# Designing a nanobody against UPF0235 protein IPK28_11850

The target is UPF0235 protein IPK28_11850 from Devosiaceae.

Target sequence: MNLRVTPNAGVDRIDGVERRDDGTEVLRVRVRAVPDRGRANAAVAELLAALLGVPRTAIALTSGETSRLKTVRVQGDSEAIRKRLAPLDPGAGG

Starting nanobody, numbered sequentially: QVQLQESGGGLVAAGGSLRLSCAASGNIFSIYYMGWYRQAPGKERELVASINRDGSTFYADSVKGRFTISRDNAKNTVYLAMASLKPEDTAVYYCAALWLEYTPRGRQPPPATLYWGQGTQVTVSS

This is the structural model for those sequences.
Amino acid sequence: MNLRVTPNAGVDRIDGVERRDDGTEVLRVRVRAVPDRGRANAAVAELLAALLGVPRTAIALTSGETSRLKTVRVQGDSEAIRKRLAPLDPGAGG
Amino acid sequence: QVQLQESGGGLVAAGGSLRLSCAASGNIFSIYYMGWYRQAPGKERELVASINRDGSTFYADSVKGRFTISRDNAKNTVYLAMASLKPEDTAVYYCAALWLEYTPRGRQPPPATLYWGQGTQVTVSS
């Protein structure tokens, strides 16, 4: 799962899925946490866990620890996870 | 605007029970997820229990079998029943809700915002 993270925002919010010209999909995420000492990464993981209905420990950052463009792995039921993402992705029919 | 109000915290002896409540303003059916988190002094905030819109639940391993999350849609309230309490359960307990932001113009897809309550103290004496 690819993310674009805006740290130090006024809100903890998932803004939706953006499809890029290269065919990749990015989930846009805002967090109140500052980008220091992994605080933003922790806040992103909490927000995603709430969205996906999985424990915080099921979310693992696999790349982009210091970048606004991040990749995470989500452990869990793939069908349940897809179902929870559907309201945020208007083009998820494919 | 979503507002969350926790209640039911307090001091209890080890082995005792408490029931936390979280009242949400607004239509609880628009709430995608509600959860209880806790933060002990010097520790990071951790998810304790959650309940999704479809009624499915999650529990942290440290509280399984002792804590129960439930929802009363008529009262827009989520409960955390805590039994067999231990000193290590001492923390500030926070309610959180993930809310879909439907507007009159209907932005599609609606953004999902995470809201936090102010917290309620639970202290378990040994």
């Amino acid at each position: 799962m690819n993310l674009r993270v805006t740290p130090n925002a006024g809100v903890d919010r998932i803004d939706g899925v953006e499809r890029r010209d290269d065919g990749t999909e990015v989930l846009r995420v805002r967090v109140r946490a500052v980008p220091d000492r992994g605080r933003a990464n922790a806040a992103v993981a909490e927000l995603l866990a709430a969205l996906l209905g999985v424990p915080r420990t099921a979310i693992a950052l696999t790349s982009g620890e210091t970048s606004r463009l991040k990749t995470v792995r989500v452990q869990g039921d793939s069908e349940a996870i897809r179902k929870r993402l559907a309201p945020l992705d208007p083009g998820a029919g494919g | 605007q979503v507002q969350l109000q926790e209640s039911g915290g307090g001091l209890v002896a080890a082995g005792g029970s408490l029931r936390l409540s979280c009242a949400a303003s607004g239509n609880i059916f628009s709430i995608y997820y509600m959860g209880w988190y806790r933060q002990a002094p010097g520790k990071e905030r951790e998810l304790v229990a959650s309940i999704n819109r479809d009624g499915s639940t999650f529990y942290a391993d440290s509280v399984k079998g002792r804590f129960t999350i439930s929802r009363d849609n008529a009262k827009n309230t989520v409960y955390l029943a805590m039994a067999s309490l231990k000193p290590e359960d001492t923390a500030v307990y926070y309610c959180a809700a993930l809310w879909l932001e439907y507007t009159p113009r209907g932005r599609q897809p609606p953004p999902a915002t995470l809201y936090w309550g102010q917290g309620t103290q639970v202290t378990v004496s040994s």

All structures and binding effects here are computed estimates, which only experiments could confirm.

1. What happens with L to Y at position 98, A to F at 112 and L to Y at 114, all in CDR3? In the starting parent, L98 touches target L51, L114 touches target L47, and the backbones of A112 and L114 hydrogen-bond to target I14 and D12. Prediction: Binding is greatly reduced, and no reliable bound arrangement emerges. Three aromatic rings may overcrowd this closely fitted stretch.

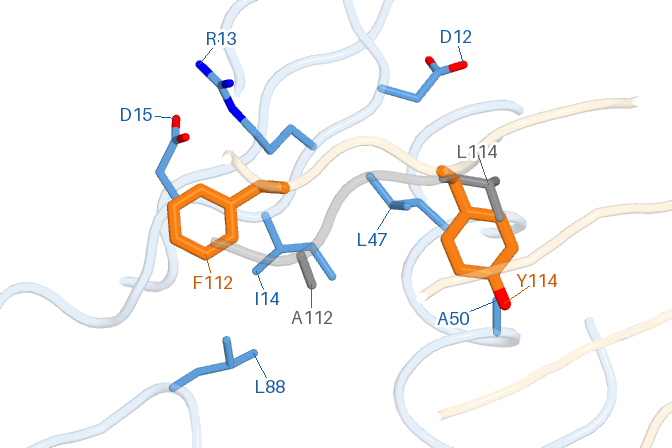
A to F at 112 and L to Y at 114, overlaid on the parent's pose, with old side chains gray, new ones orange and target residues, including D12, I14 and L47, blue. Each close-up shows one of several predicted models, with close polar atoms joined by dashes; the text follows the consensus of the predictions, so the two can differ.

2. What about S to R at position 56 and F to Q at 58 in CDR2, with L to Q at 114? S56 has no stable contact, while F58 and L114 rest on target P55 and L47. Prediction: The mutant is predicted to weaken binding, and its placement is uncertain. Glutamine probably suits these nonpolar surfaces poorly.

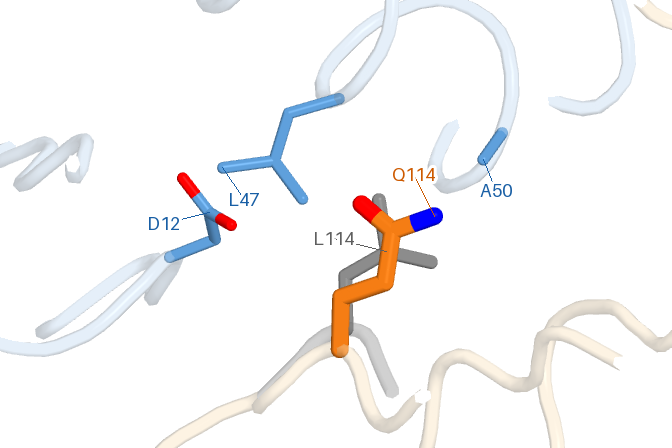
L to Q at 114, with target D12, L47 and A50.

3. CDR3 residue T113 only grazes target V11, D12 and R13. What does T to A at position 113 do? Prediction: Binding is reduced, with no dependable pose. Threonine's branched side chain may favor the extended backbone through which its neighbors pair with the target.

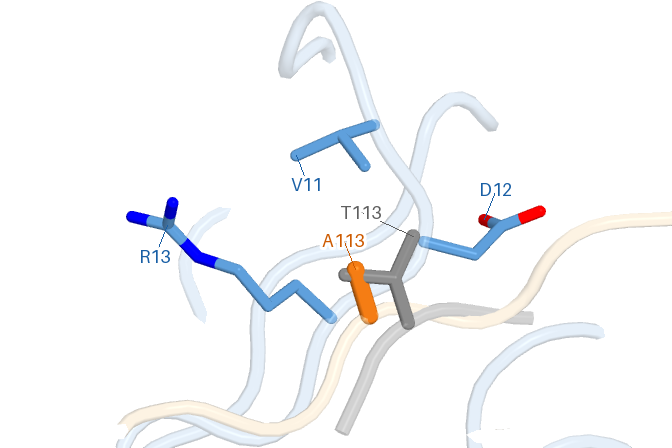
T to A at 113, with target V11, D12 and R13.

4. How does T to W at position 113, the same lightly touching site, fare? Prediction: This change is predicted to diminish binding and leaves the pose unresolved. Since smaller and larger replacements both lose ground, threonine's shape or hydroxyl may matter more than size.

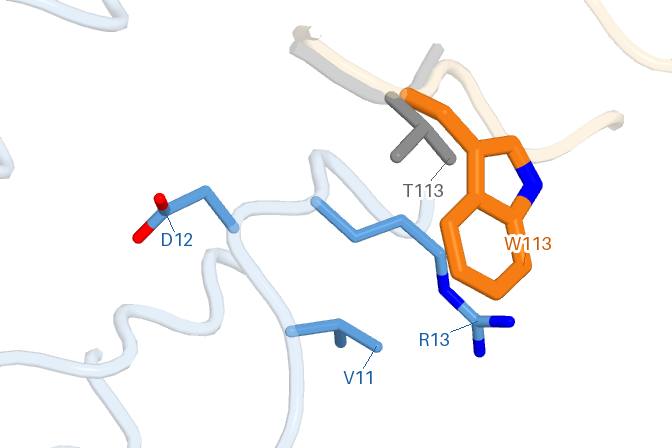
T to W at 113, with target V11, D12 and R13.

5. CDR3 residue P111 lies against target R13. What follows from P to R at position 111? Prediction: Binding is improved, and this mutant becomes the parent. R111 touches target R13 and D15, although binder P109 leaves target L88. Attraction to acidic D15 may outweigh repulsion from R13.

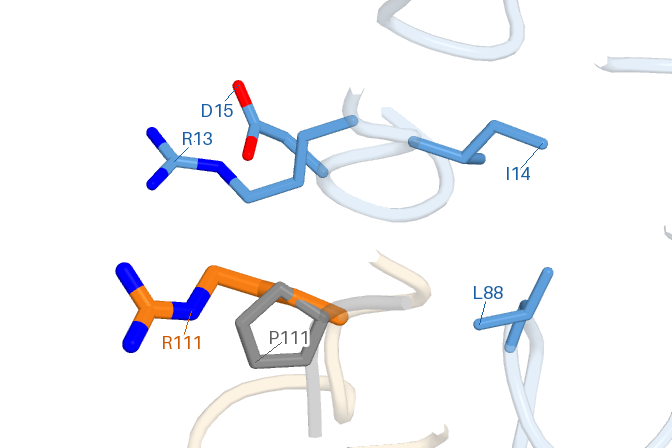
P to R at 111, with target R13, I14 and D15.

6. What is the effect of N to F at position 52 in CDR2, with L to I at 98 and P to Y at 110 in CDR3? N52 touches target R84, L98 touches target A50 and L51, and P110 skims target I14 to G16, P87 and L88. Prediction: The changes are predicted to strengthen binding and are kept. F52 adds target G53, I98 retains both contacts, and Y110 pairs its backbone with target G16. Binder Y32 also gains a hydrogen bond to target L51. Added packing and bonding may both contribute.

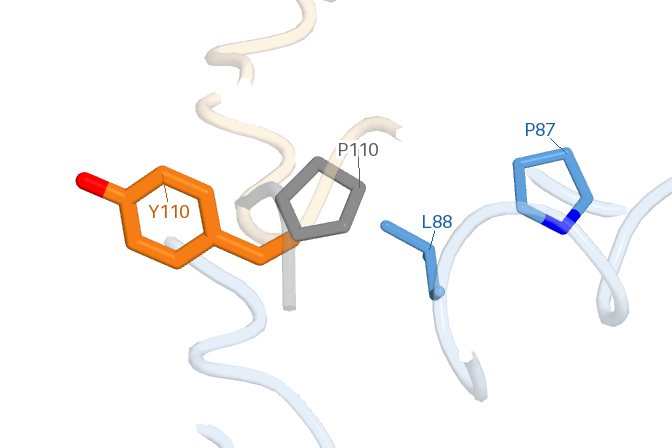
P to Y at 110, with target P87 and L88.

7. Does Q to R at position 108 matter, where CDR3 rests on target P90? Prediction: Binding is essentially unchanged, so the parent stays. R108 merely brushes target A86 and P87, suggesting a tolerant edge position.

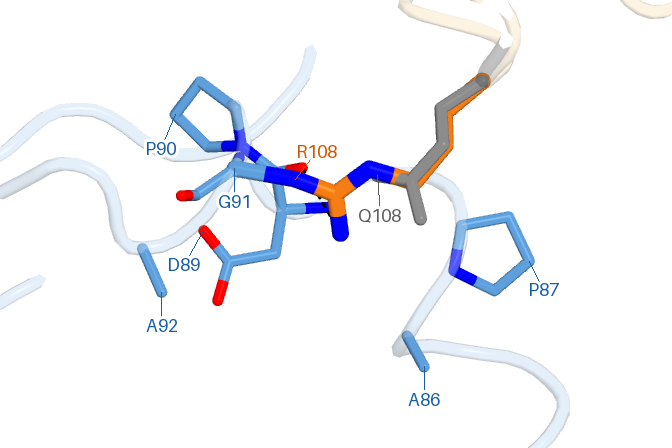
Q to R at 108, with target A86, P87 and P90.

8. What comes of Y to F at position 32 and Y to T at 33 in CDR1, plus A to Q at 112? Y32 hydrogen-bonds to the backbone of target L51, Y33 touches target A50, and A112 pairs with target I14 and touches L88. Prediction: Binding is sharply reduced, and no convincing complex emerges. Losing the Y32 hydroxyl or crowding the small alanine's site could be responsible.

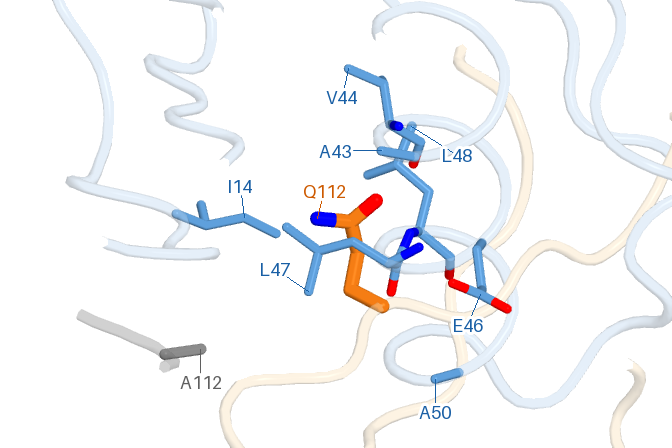
A to Q at 112, overlaid on the parent's pose, with target I14, A43 and L47.

9. What about Q to L at position 108, T to W at 113 and L to S at 114? The parent's residues contact target P90, R13 and L47, respectively. Prediction: The mutant is predicted to weaken binding greatly and cannot be placed reliably. W113 is unfavorable alone in mutant 4, and serine probably gives up leucine's hydrophobic contact.

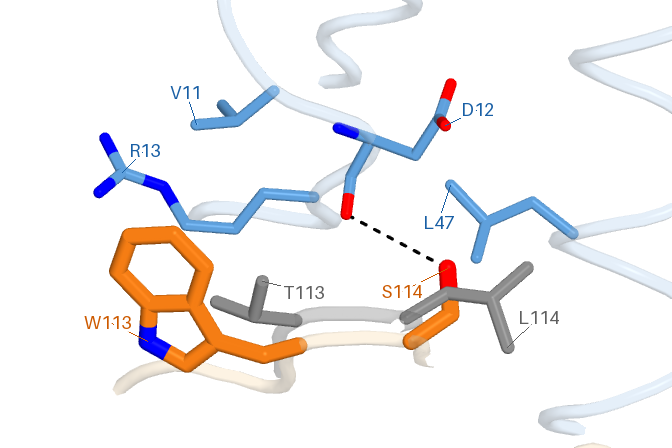
T to W at 113 and L to S at 114, with target D12, R13 and L47.

10. How do Y to W at position 32, I to A at 98 and R to T at 111 fare? Y32 bonds to target L51, I98 covers target A50 and L51, and R111 now forms a salt bridge with target D15. Prediction: Binding is greatly reduced. W32 lies on target R84 and P87 without the L51 bond, A98 hardly reaches L51, and T111 touches D15 with no charge to offer. The losses probably add up.

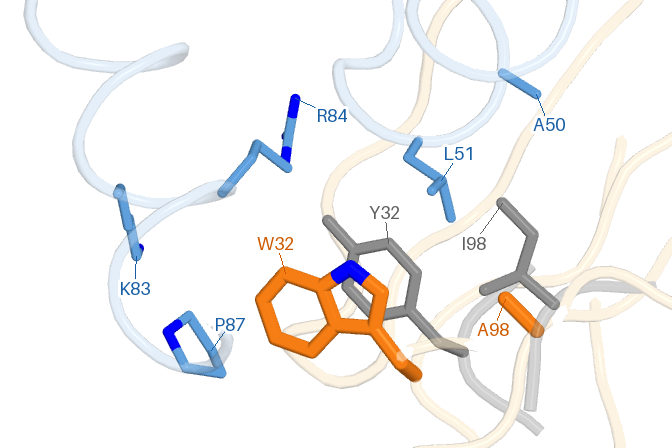
Y to W at 32 and I to A at 98, with target A50, L51, R84 and P87.

11. What follows from Y to N at position 33, F to Y at 58 and Q to R at 108? Y33 touches target A50, F58 now lacks a stable partner, and Q108 touches target P90. Prediction: The set is predicted to boost binding and is carried forward. N33 hydrogen-bonds to the backbone of target A50 and L51, while Y32 loses its L51 bond. Y58 meets target G53 and P55, R108 stays on P90, and the binder's framework L47 reaches target V54. Asparagine's amide plausibly suits the exposed backbone at this helix end, whereas R108 alone makes little difference in mutant 7.

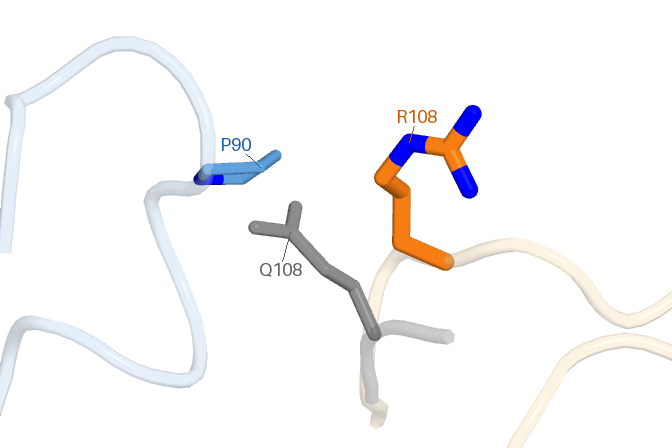
Q to R at 108 beside target P90, with the earlier binder overlaid on the new pose.

12. What happens with Y to Q at position 32, Y to N at 58 and L to H at 114? Y32 spans target L51, R84 and P87, Y58 covers target G53 and P55, and L114 contacts target L47 and A50. Prediction: Binding is sharply reduced, and the nanobody shifts. Q32 makes only glancing contact, N58 bonds to target G53 but leaves P55, and H114 loses target A50. Polar replacements seem unable to make up for the lost packing.

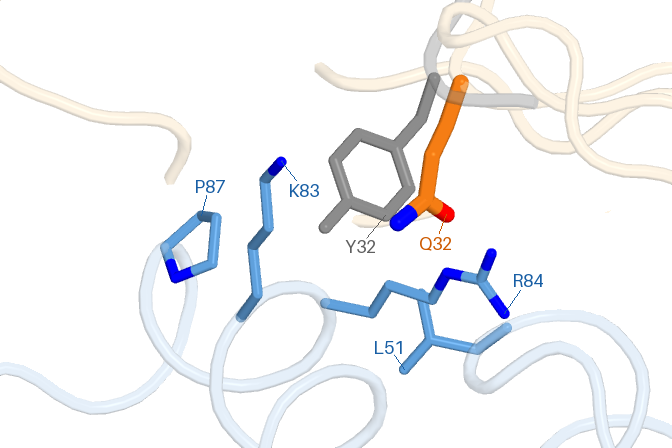
Y to Q at 32, with target L51, R84 and P87.

13. What do S to V at position 56, W to I at 99 and Y to P at 102 do? S56 hydrogen-bonds to target R84, and the two CDR3 residues make no lasting target contact. Prediction: Binding is improved, giving a new parent. V56 only grazes R84, and I99 and P102 remain uninvolved. Binder L100 and Y110 gain packing and a backbone bond, respectively, with target P87, while A112 leaves target L88. The changed residues' own contacts do not explain the gain, though CDR3 may settle differently.

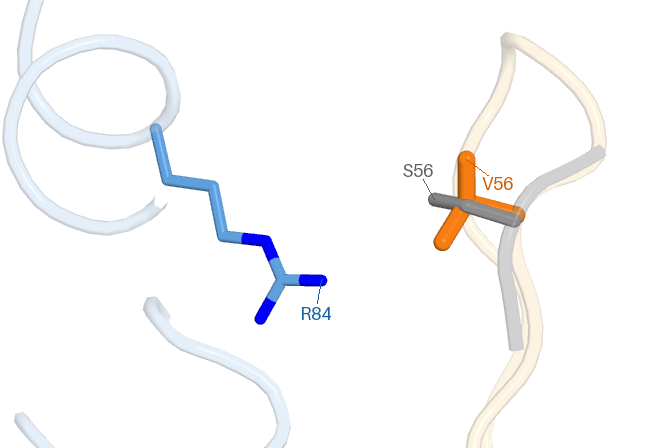
S to V at 56, with target R84.

14. What about N to V at position 33, I to L at 98 and Y to V at 110? N33 bonds to target A50 and L51, I98 touches both, and Y110 lies against target P87. Prediction: These changes are predicted to diminish binding. V33 loses the hydrogen bonds, L98 retains only L51, and V110 scarcely reaches P87. A looser hold on both helices is a likely cause.

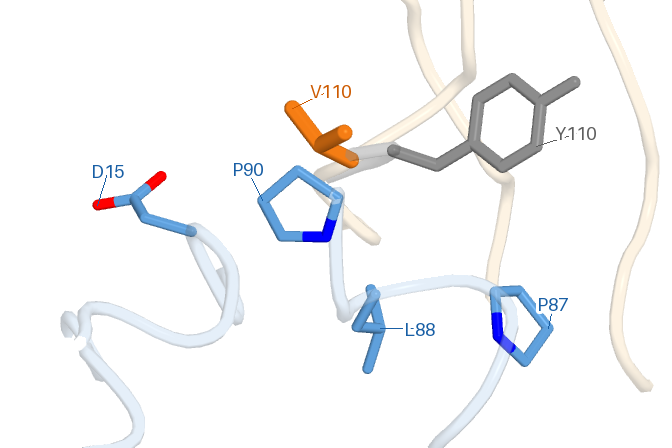
Y to V at 110, with target D15, P87 and L88.

15. How do Y to R at position 32, F to L at 52 and L to F at 114 fare? Y32 spans target L51, R84 and P87, F52 spans target L52, G53 and R84, and L114 touches target L47 and A50. Prediction: Binding is greatly reduced. R32 and the new leucine keep only target R84, while F114 contacts target D12, I14 and L47. Removing two rings that bridge the helices probably outweighs any new packing.

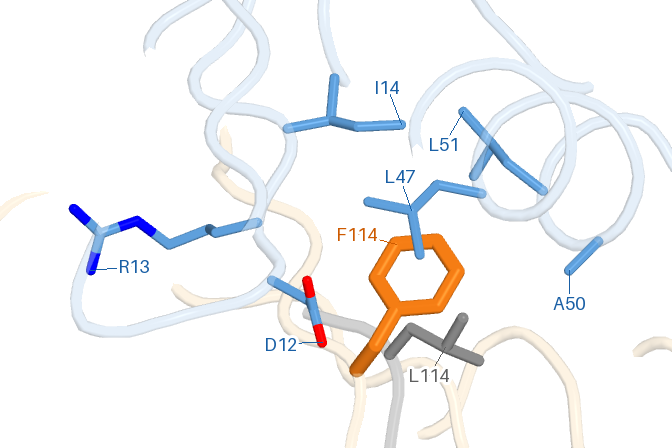
L to F at 114, with target D12, I14, L47 and A50.

16. What results from R to S at position 53 in CDR2, Y to F at 58 and L to T at 114? R53 brushes target P87, Y58 rests on target P55, and L114 touches target L47 and A50. Prediction: The mutant is predicted to weaken binding. S53 has no stable contact, F58 keeps P55, and T114 retains only its backbone bond to target D12. The lost leucine packing may be responsible, although several other contacts also rearrange.

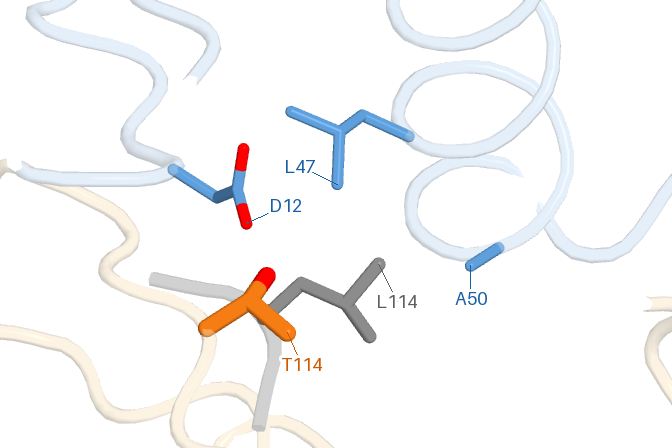
L to T at 114, with target D12, L47 and A50.

The best design is mutant 13, which also carries the changes from mutants 5, 6 and 11. Its predicted binding is greatly improved over the start, and its interface is modelled with confidence.

Final sequence: QVQLQESGGGLVAAGGSLRLSCAASGNIFSIYNMGWYRQAPGKERELVASIFRDGVTYYADSVKGRFTISRDNAKNTVYLAMASLKPEDTAVYYCAAIILEPTPRGRRPYRATLYWGQGTQVTVSS

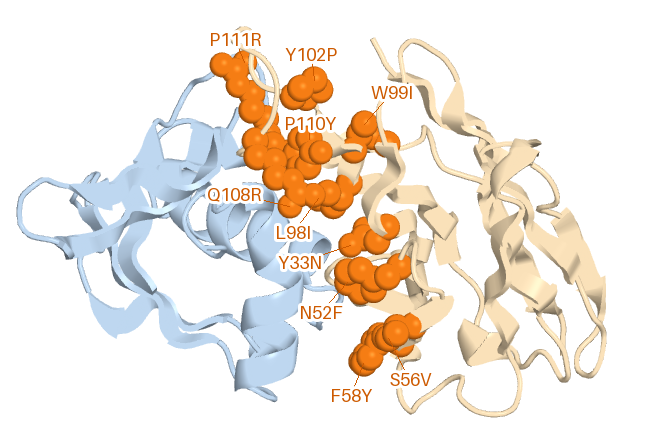
The final complex, with the target pale blue, the binder pale orange and side chains that differ from the start as orange spheres.

For this target, the predictions favor aromatic Y32 and F52 bridging the helices around target L51 and R84, a hydrogen-bonding N33 and a branched hydrophobic I98 at target A50 and L51, and Y58 on target P55. In CDR3, they favor Y110 against target P87, a positive R111 near target D15, and a small A112 followed by T113 and an aliphatic L114. This stretch pairs its backbone with the target's strand and sets the leucine on target L47.

The predictions argue against replacing T113 with alanine or tryptophan, enlarging A112, shrinking I98, or exchanging Y32 or L114. Of these preferences, only those at positions 111 and 113 rest on single changes, and the rest are inferred from combinations.